# Side-chain choices in a minibinder against the KH-like domain of Der

How should a small helical protein cover a surface where lysines and arginines lie beside aromatic, aliphatic and hydroxyl-bearing side chains? Burying the nonpolar groups also takes water away from their polar neighbours. That was the problem posed by this site on the KH-like domain of the GTPase Der from Karelsulcia muelleri.

Target sequence: LRIKTSLLNKIILPILNKNPHPSINGKLITIKYCSQIQTYNPQFIFFTNYPNNIKESYKRFIENNIREKFNFTGIPIKILFRLK

Starting binder: SDLKYIDFVLSKISDLMDLIKDPEKLAENAKNKGKSALKDVEKFPDGSDEPKDIVKKKFDKFFSKIGSPEETRDAIYNLLDDVLDLYVEIKNQ

Folding the sequences together gives this model.
């Protein structure tokens, strides 16, 4: 199953914009775009200005929303971050 | 290396994603920015012939799909997805 990138961004980005990552050391952390990588287990890559500063709790928040919105409950998924 | 090359390609494609904010000018901007990105990617000193050939073919497909705002947005997204798939393939080698 591969979610279209347009649908993924339409559903997930508004959730993240309404629930932004906390600032760290005065740095505003934003998630710009996301895409699903076509792999056996679903992997999602998120483009952000600070990929190394994303808290584990925020990763779980993203993961939980993806599972809920796209019915991946009980399926292992992986969240990756890349600098934009 | 091939990873350094693909990483550069991904950075250029992510710049195309920013164009989606302006659907009225999207087709024109995607053509212009896409052509510039391909030139930069072709000039990048790292990368073997096979990844470079694959990326060129994916850009050619992208250019052929530019049209309405929705078609162009999808073309940008498909280009990103194609290059991400290549990135994962190379990284797993």
């Amino acid at each position: 199953l591969r979610i279209k990138t347009s649908l993924l961004n339409k559903i997930i980005l508004p959730i993240l914009n309404k629930n932004p990552h906390p600032s760290i050391n005065g740095k505003l952390i934003t998630i710009k775009y996301c895409s699903q990588i076509q792999t056996y287990n679903p992997q999602f890559i998120f483009f952000t200005n600070y990929p190394n500063n994303i808290k584990e709790s925020y990763k779980r928040f993203i993961e939980n929303n993806i599972r809920e919105k796209f019915n991946f409950t009980g399926i292992p998924i992986k969240i990756l971050f890349r600098l934009k | 290396s091939d990873l350094k090359y693909i990483d550069f390609v991904l950075s250029k494609i992510s710049d195309l994603m920013d164009l989606i904010k302006d659907p009225e000018k999207l087709a024109e901007n995607a053509k212009n920015k896409g052509k510039s990105a391909l030139k930069d990617v072709e000039k990048f000193p790292d990368g073997s012939d096979e990844p470079k050939d694959i990326v060129k073919k994916k850009f050619d497909k992208f250019f052929s799909k530019i049209g309405s705002p929705e078609e162009t947005r999808d073309a940008i997204y498909n280009l990103l997805d194609d290059v991400l798939d290549l990135y994962v393939e190379i990284k797993n080698q």

The 93-residue binder faced the target with helices 1 and 4. Each step mutated the best design so far, called the reference, and was compared with it. All structures and outcomes were computed rather than measured, so real binding may differ.

1. Mutating methionine 17 to isoleucine left the modelled interaction about the same. Either side chain on helix 1 rested against target Tyr33. Other contacts shifted: binder Ser14 replaced Asp18 as a hydrogen-bond partner of that tyrosine, and binder Asp15 lost its salt bridge to target Lys84. Methionine stayed.

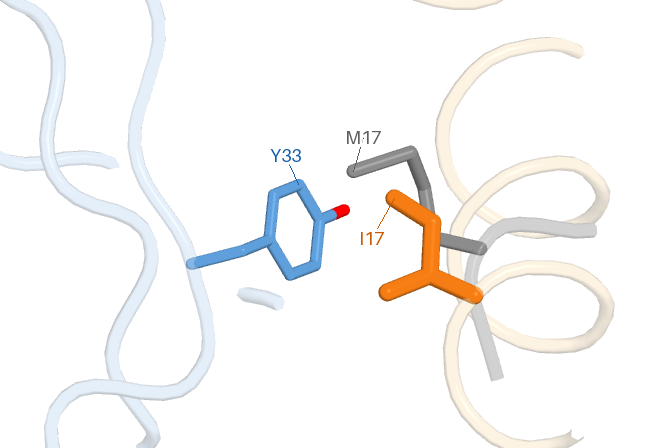
Methionine 17 to isoleucine beside target Tyr33, with the old side chain gray, the new one orange and the target blue. Here and below, any dashes link polar atoms that lie close in one sampled model; only those that persist from model to model count as bonds in the text.

2. Changing phenylalanine 63 to leucine had a neutral predicted effect. Neither residue at this helix 3 position made lasting contact with the target, which probably explains the indifference. The reference was unchanged.

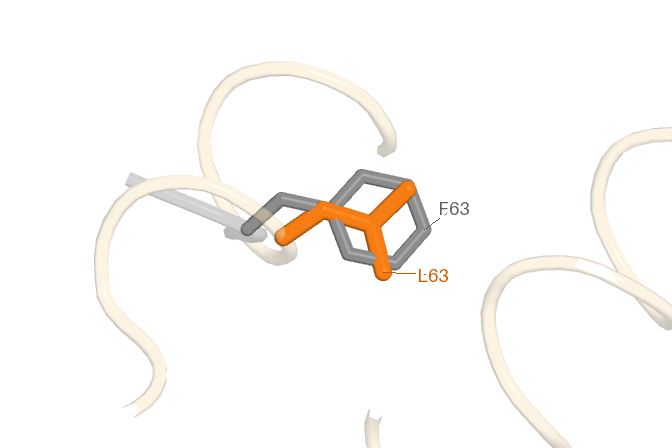
Phenylalanine 63 to leucine, with no target residue near enough to draw.

3. With leucine 80 to tyrosine, the modelled interaction got weaker. The leucine on helix 4 had lain against target Phe47, whereas the variant could not be placed reliably. A larger ring with a hydroxyl may have fitted this nonpolar spot poorly, and leucine was retained.

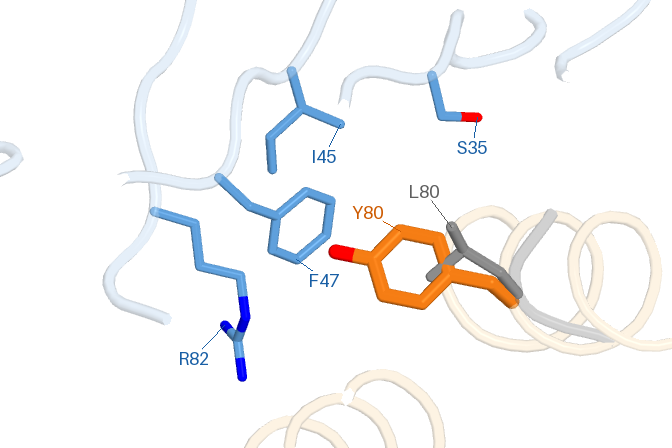
Leucine 80 to tyrosine, overlaid on the earlier pose, with target Ser35, Ile45, Phe47 and Arg82.

4. Serine 14 to aspartate made little difference to the modelled interaction. The serine on helix 1 had touched target Lys84; aspartate added a salt bridge to it and a hydrogen bond to target Tyr33. However, binder Asp15 and Asp18 lost the equivalent bonds, so gains and losses may have cancelled. The mutation was not kept.

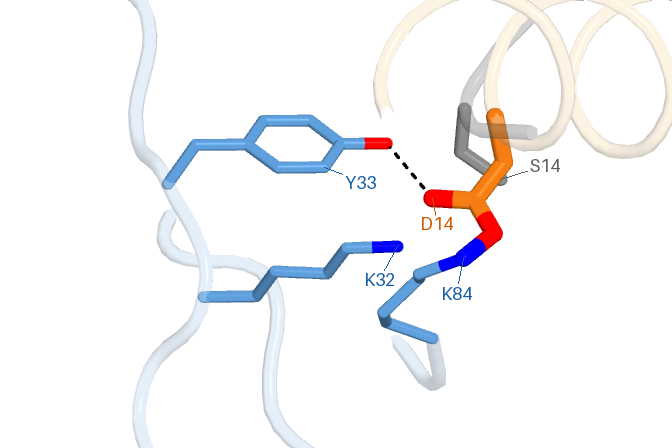
Serine 14 to aspartate near target Lys32, Tyr33 and Lys84.

5. For leucine 84 to arginine, the predicted effect was negative. This helix 4 leucine had contacted target Ile45, and no dependable arrangement emerged with arginine. Putting a charge against a hydrophobic patch was probably costly, and leucine remained.

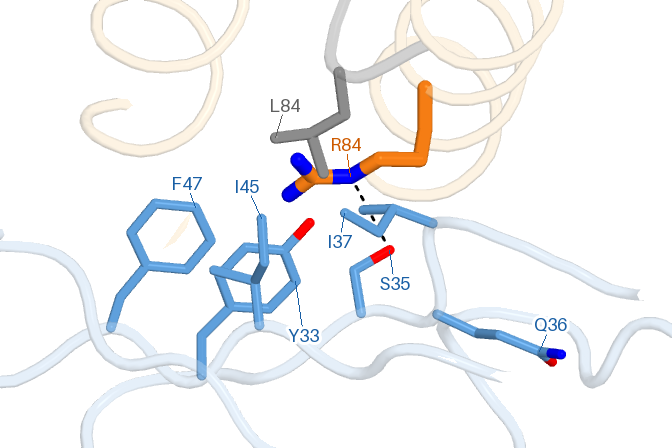
Binder leucine 84 to arginine among target Tyr33, Ile37, Ile45 and Phe47.

6. Serine 14 to valine, together with arginine 73 to glutamate, made the modelled interaction stronger. Valine kept the contact with target Lys84 and reached target Phe47, while binder Ser11 gained a hydrogen bond to target Arg82. On helix 4, Arg73 had only grazed target Ser6, and glutamate had no steady partner. Extra nonpolar contact or a better charge match to the basic site could have helped, but this step did not separate them. Both mutations entered the reference.

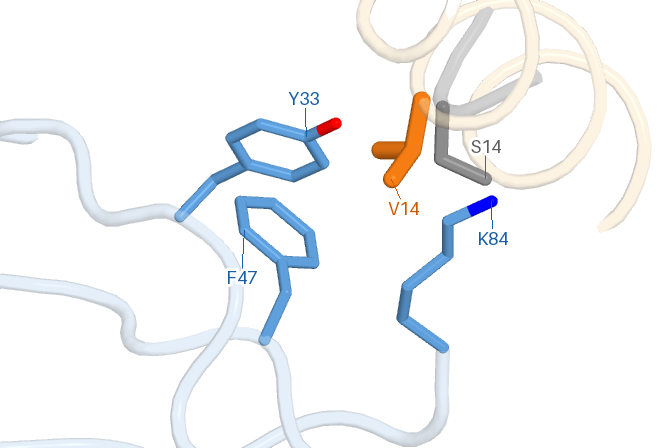
Serine 14 to valine with target Tyr33, Phe47 and Lys84.

7. Combining aspartate 7 to leucine with aspartate 15 to isoleucine had a strongly negative predicted effect. These helix 1 acids had formed salt bridges with target Arg82 and Lys84, respectively, and the variant's placement was uncertain. Lost charge pairing was a likely cause, though neither mutation could be blamed individually. Both were discarded.

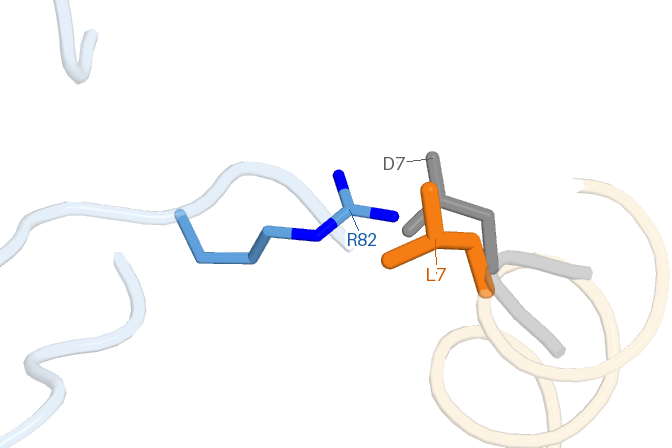
Aspartate 7 to leucine beside target Arg82.

8. Methionine 17 to isoleucine, now alongside Val14 and Glu73, made the modelled interaction much weaker. Methionine had leaned on target Tyr33, but the variant had no trustworthy pose to explain the contrast with step 1. Two β-branched residues a helical turn apart may have been awkward to accommodate. The reference kept methionine.

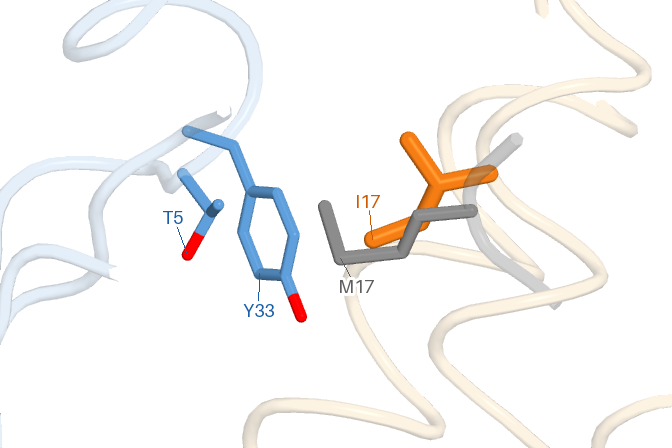
Methionine 17 to isoleucine with target Thr5 and Tyr33.

9. When aspartate 18 to lysine was paired with tyrosine 87 to leucine, the predicted effect was strongly negative. Asp18 on helix 1 had hydrogen-bonded to target Tyr33 and paired with target Lys84, while Tyr87 on helix 4 merely brushed target Arg82. The variant could not be positioned with confidence. Charge reversal beside a target lysine was a plausible cause, although it was not tested alone. Neither mutation was retained.

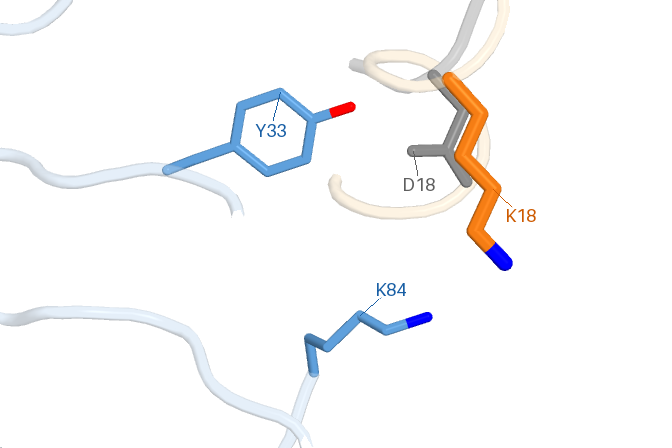
Aspartate 18 to lysine near target Tyr33 and Lys84.

10. Aspartate 81 to leucine weakened the modelled interaction greatly. From helix 4, the carboxylate had made a salt bridge with target Arg2 and hydrogen bonds with target Thr5 and Ser35. A leucine side chain can do neither, which probably explains why no convincing complex emerged. Aspartate stayed.

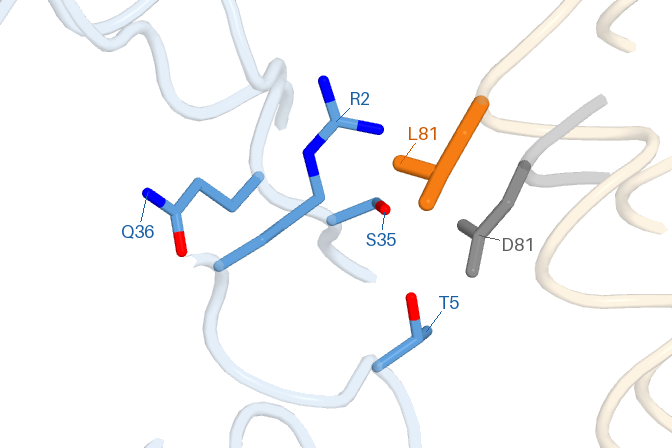
Aspartate 81 to leucine among target Arg2, Thr5, Ser35 and Gln36.

11. Changing valine 14 to aspartate had a positive predicted effect. Aspartate gave up contact with target Phe47 but formed a salt bridge and a backbone hydrogen bond with target Lys32, plus a hydrogen bond to target Tyr33. Binder Asp18 also paired with that lysine, and binder Asp74 engaged target Lys4 and Ser6, although helix 1 lost some contacts with target Arg82. This became the reference. It differed from the neutral variant of step 4 only by Glu73, suggesting that the two positions worked together.

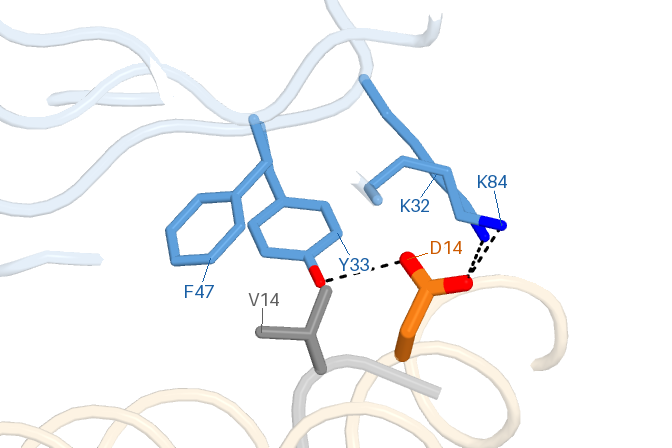
Valine 14 to aspartate with target Lys32, Tyr33, Phe47 and Lys84.

12. After aspartate 7 to glutamate and aspartate 14 to serine, the modelled interaction got much weaker. Glu7 scarcely contacted target Arg82, where aspartate had made a salt bridge. Ser14 stayed against target Tyr33 and Lys84 but let go of target Lys32. Binder Asp18 and Asp74 also lost their newly gained bonds, though Asp15 paired with target Lys84. Either mutation could have disturbed the charge network, and both were dropped.

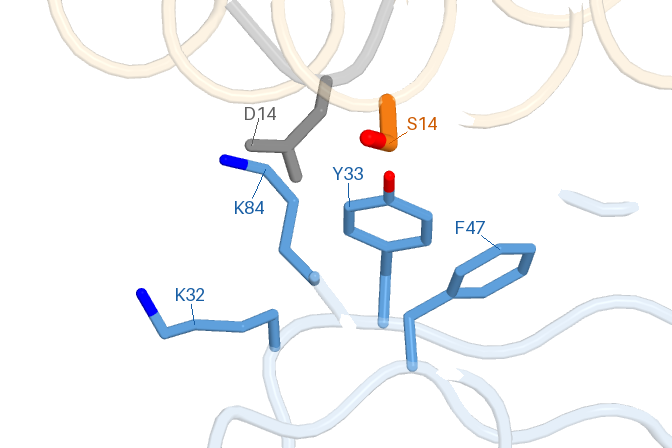
Aspartate 14 to serine with target Lys32, Tyr33, Phe47 and Lys84.

13. Tyrosine 77 to arginine produced a large negative predicted effect. The ring on helix 4 had covered Thr5, Ser6 and Asn9 of a target helix. Arginine found no lasting contact, and the binder adopted a different pose, perhaps because a broad packing surface had given way to a positive charge near a basic site. Tyrosine was kept.

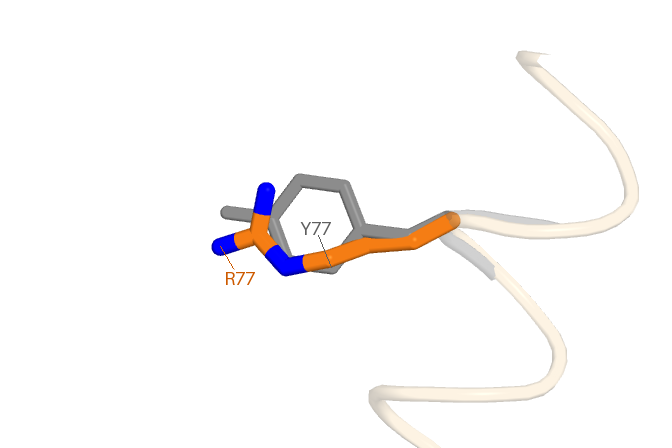
Tyrosine 77 to arginine, with the old binder overlaid on the new pose and no target residue near enough to draw.

14. With tyrosine 77 to threonine, the modelled interaction got weaker. Threonine still touched target Thr5 but missed target Ser6 and Asn9. This suggested that the ring's reach mattered and a hydroxyl alone was insufficient, and tyrosine again remained.

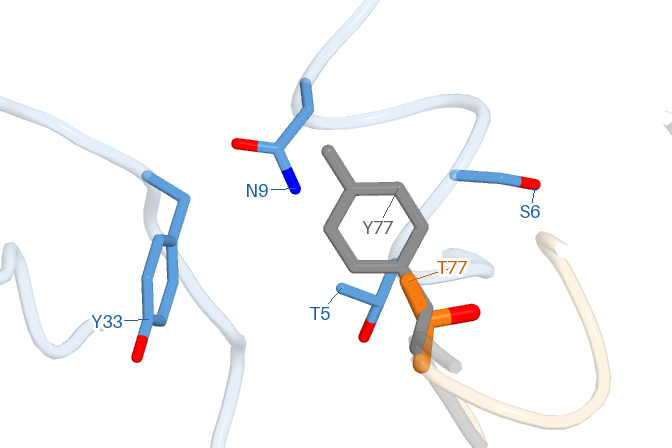
Tyrosine 77 to threonine near target Thr5, Ser6, Asn9 and Tyr33.

15. Methionine 17 to isoleucine, this time alongside Asp14 and Glu73, strengthened the modelled interaction. Both side chains sat against target Tyr33, so the contacts did not explain the gain. Taken with steps 1 and 8, the result suggested that isoleucine's fit depended on its surroundings. It was carried forward.

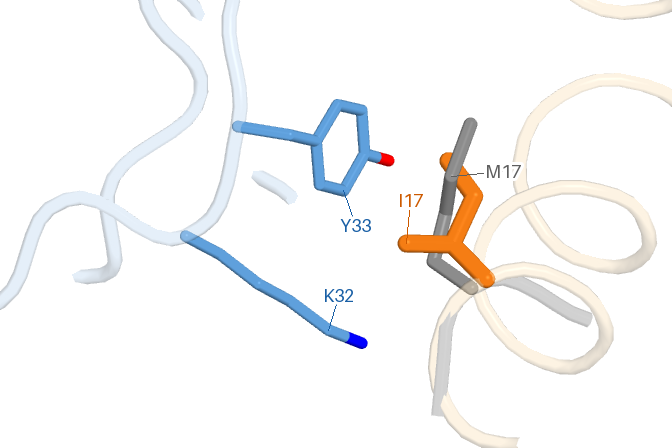
Methionine 17 to isoleucine beside target Lys32 and Tyr33.

16. For isoleucine 17 to leucine, the predicted effect was strongly negative. Leucine still met target Tyr33, but binder Asp14 lost its salt bridge and backbone hydrogen bond to target Lys32. Moving the side-chain branch may have nudged the neighbouring polar groups out of alignment. Isoleucine stayed.

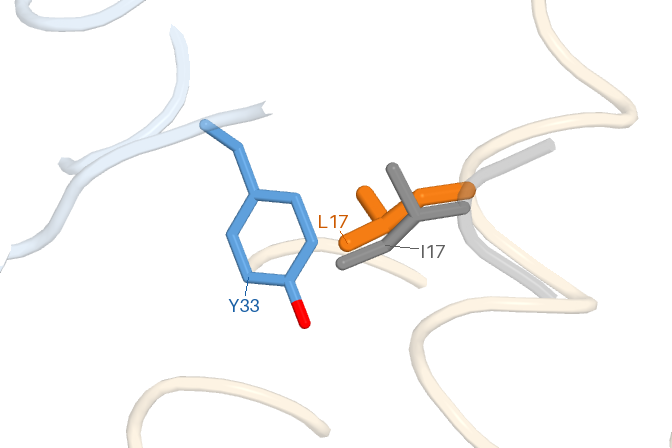
Isoleucine 17 to leucine against target Tyr33.

17. Mutating tyrosine 87 to glutamate made the modelled interaction stronger. Where tyrosine had only skimmed target Arg82, glutamate formed a salt bridge, probably a better use of a position facing a positive charge. That arginine now had acidic partners on both helices, binder Asp7 and Glu87, and the mutation was kept.

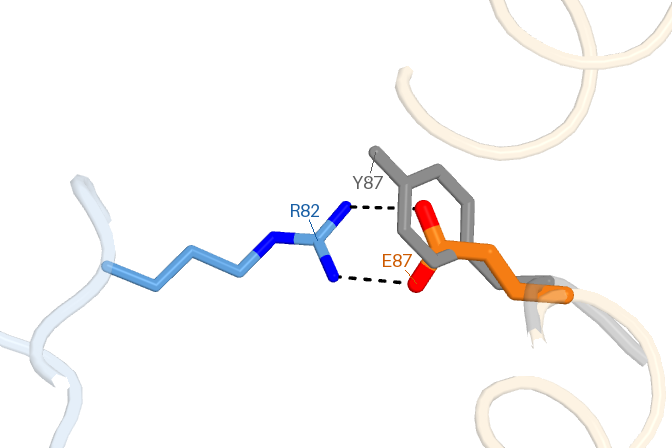
Tyrosine 87 to glutamate beside target Arg82.

The best design came from step 17, with a modelled interaction far stronger than the start's and a confidently predicted interface. It carried serine 14 to aspartate, methionine 17 to isoleucine, arginine 73 to glutamate and tyrosine 87 to glutamate.

Final binder: SDLKYIDFVLSKIDDLIDLIKDPEKLAENAKNKGKSALKDVEKFPDGSDEPKDIVKKKFDKFFSKIGSPEETEDAIYNLLDDVLDLEVEIKNQ

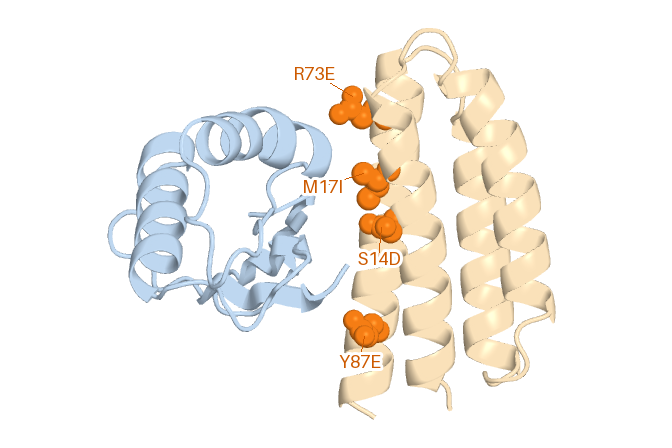
The final complex, with the target pale blue, the binder pale orange and side chains that differ from the start as orange spheres.

Overall, the predictions favored acids arranged around a nonpolar centre. Binder Asp7 and Glu87 paired with target Arg82, Asp14 and Asp18 with target Lys32, Asp74 with target Lys4, and Asp85 with target Arg2, while binder Asp81 hydrogen-bonded to target Thr5 and Ser35. Aliphatic side chains at binder positions 17, 80, 84 and 88 covered target Tyr33, Phe47 and Ile37, and the ring of binder Tyr77 lay along the target helix. Isoleucine was preferred at binder position 17 only with Asp14 and Glu73 present.

The predictions argued against introducing positive charges on this face of the binder, or replacing its paired acids with hydrophobic residues. They also disfavored tyrosine at position 80, a short side chain at 77 and leucine at 17.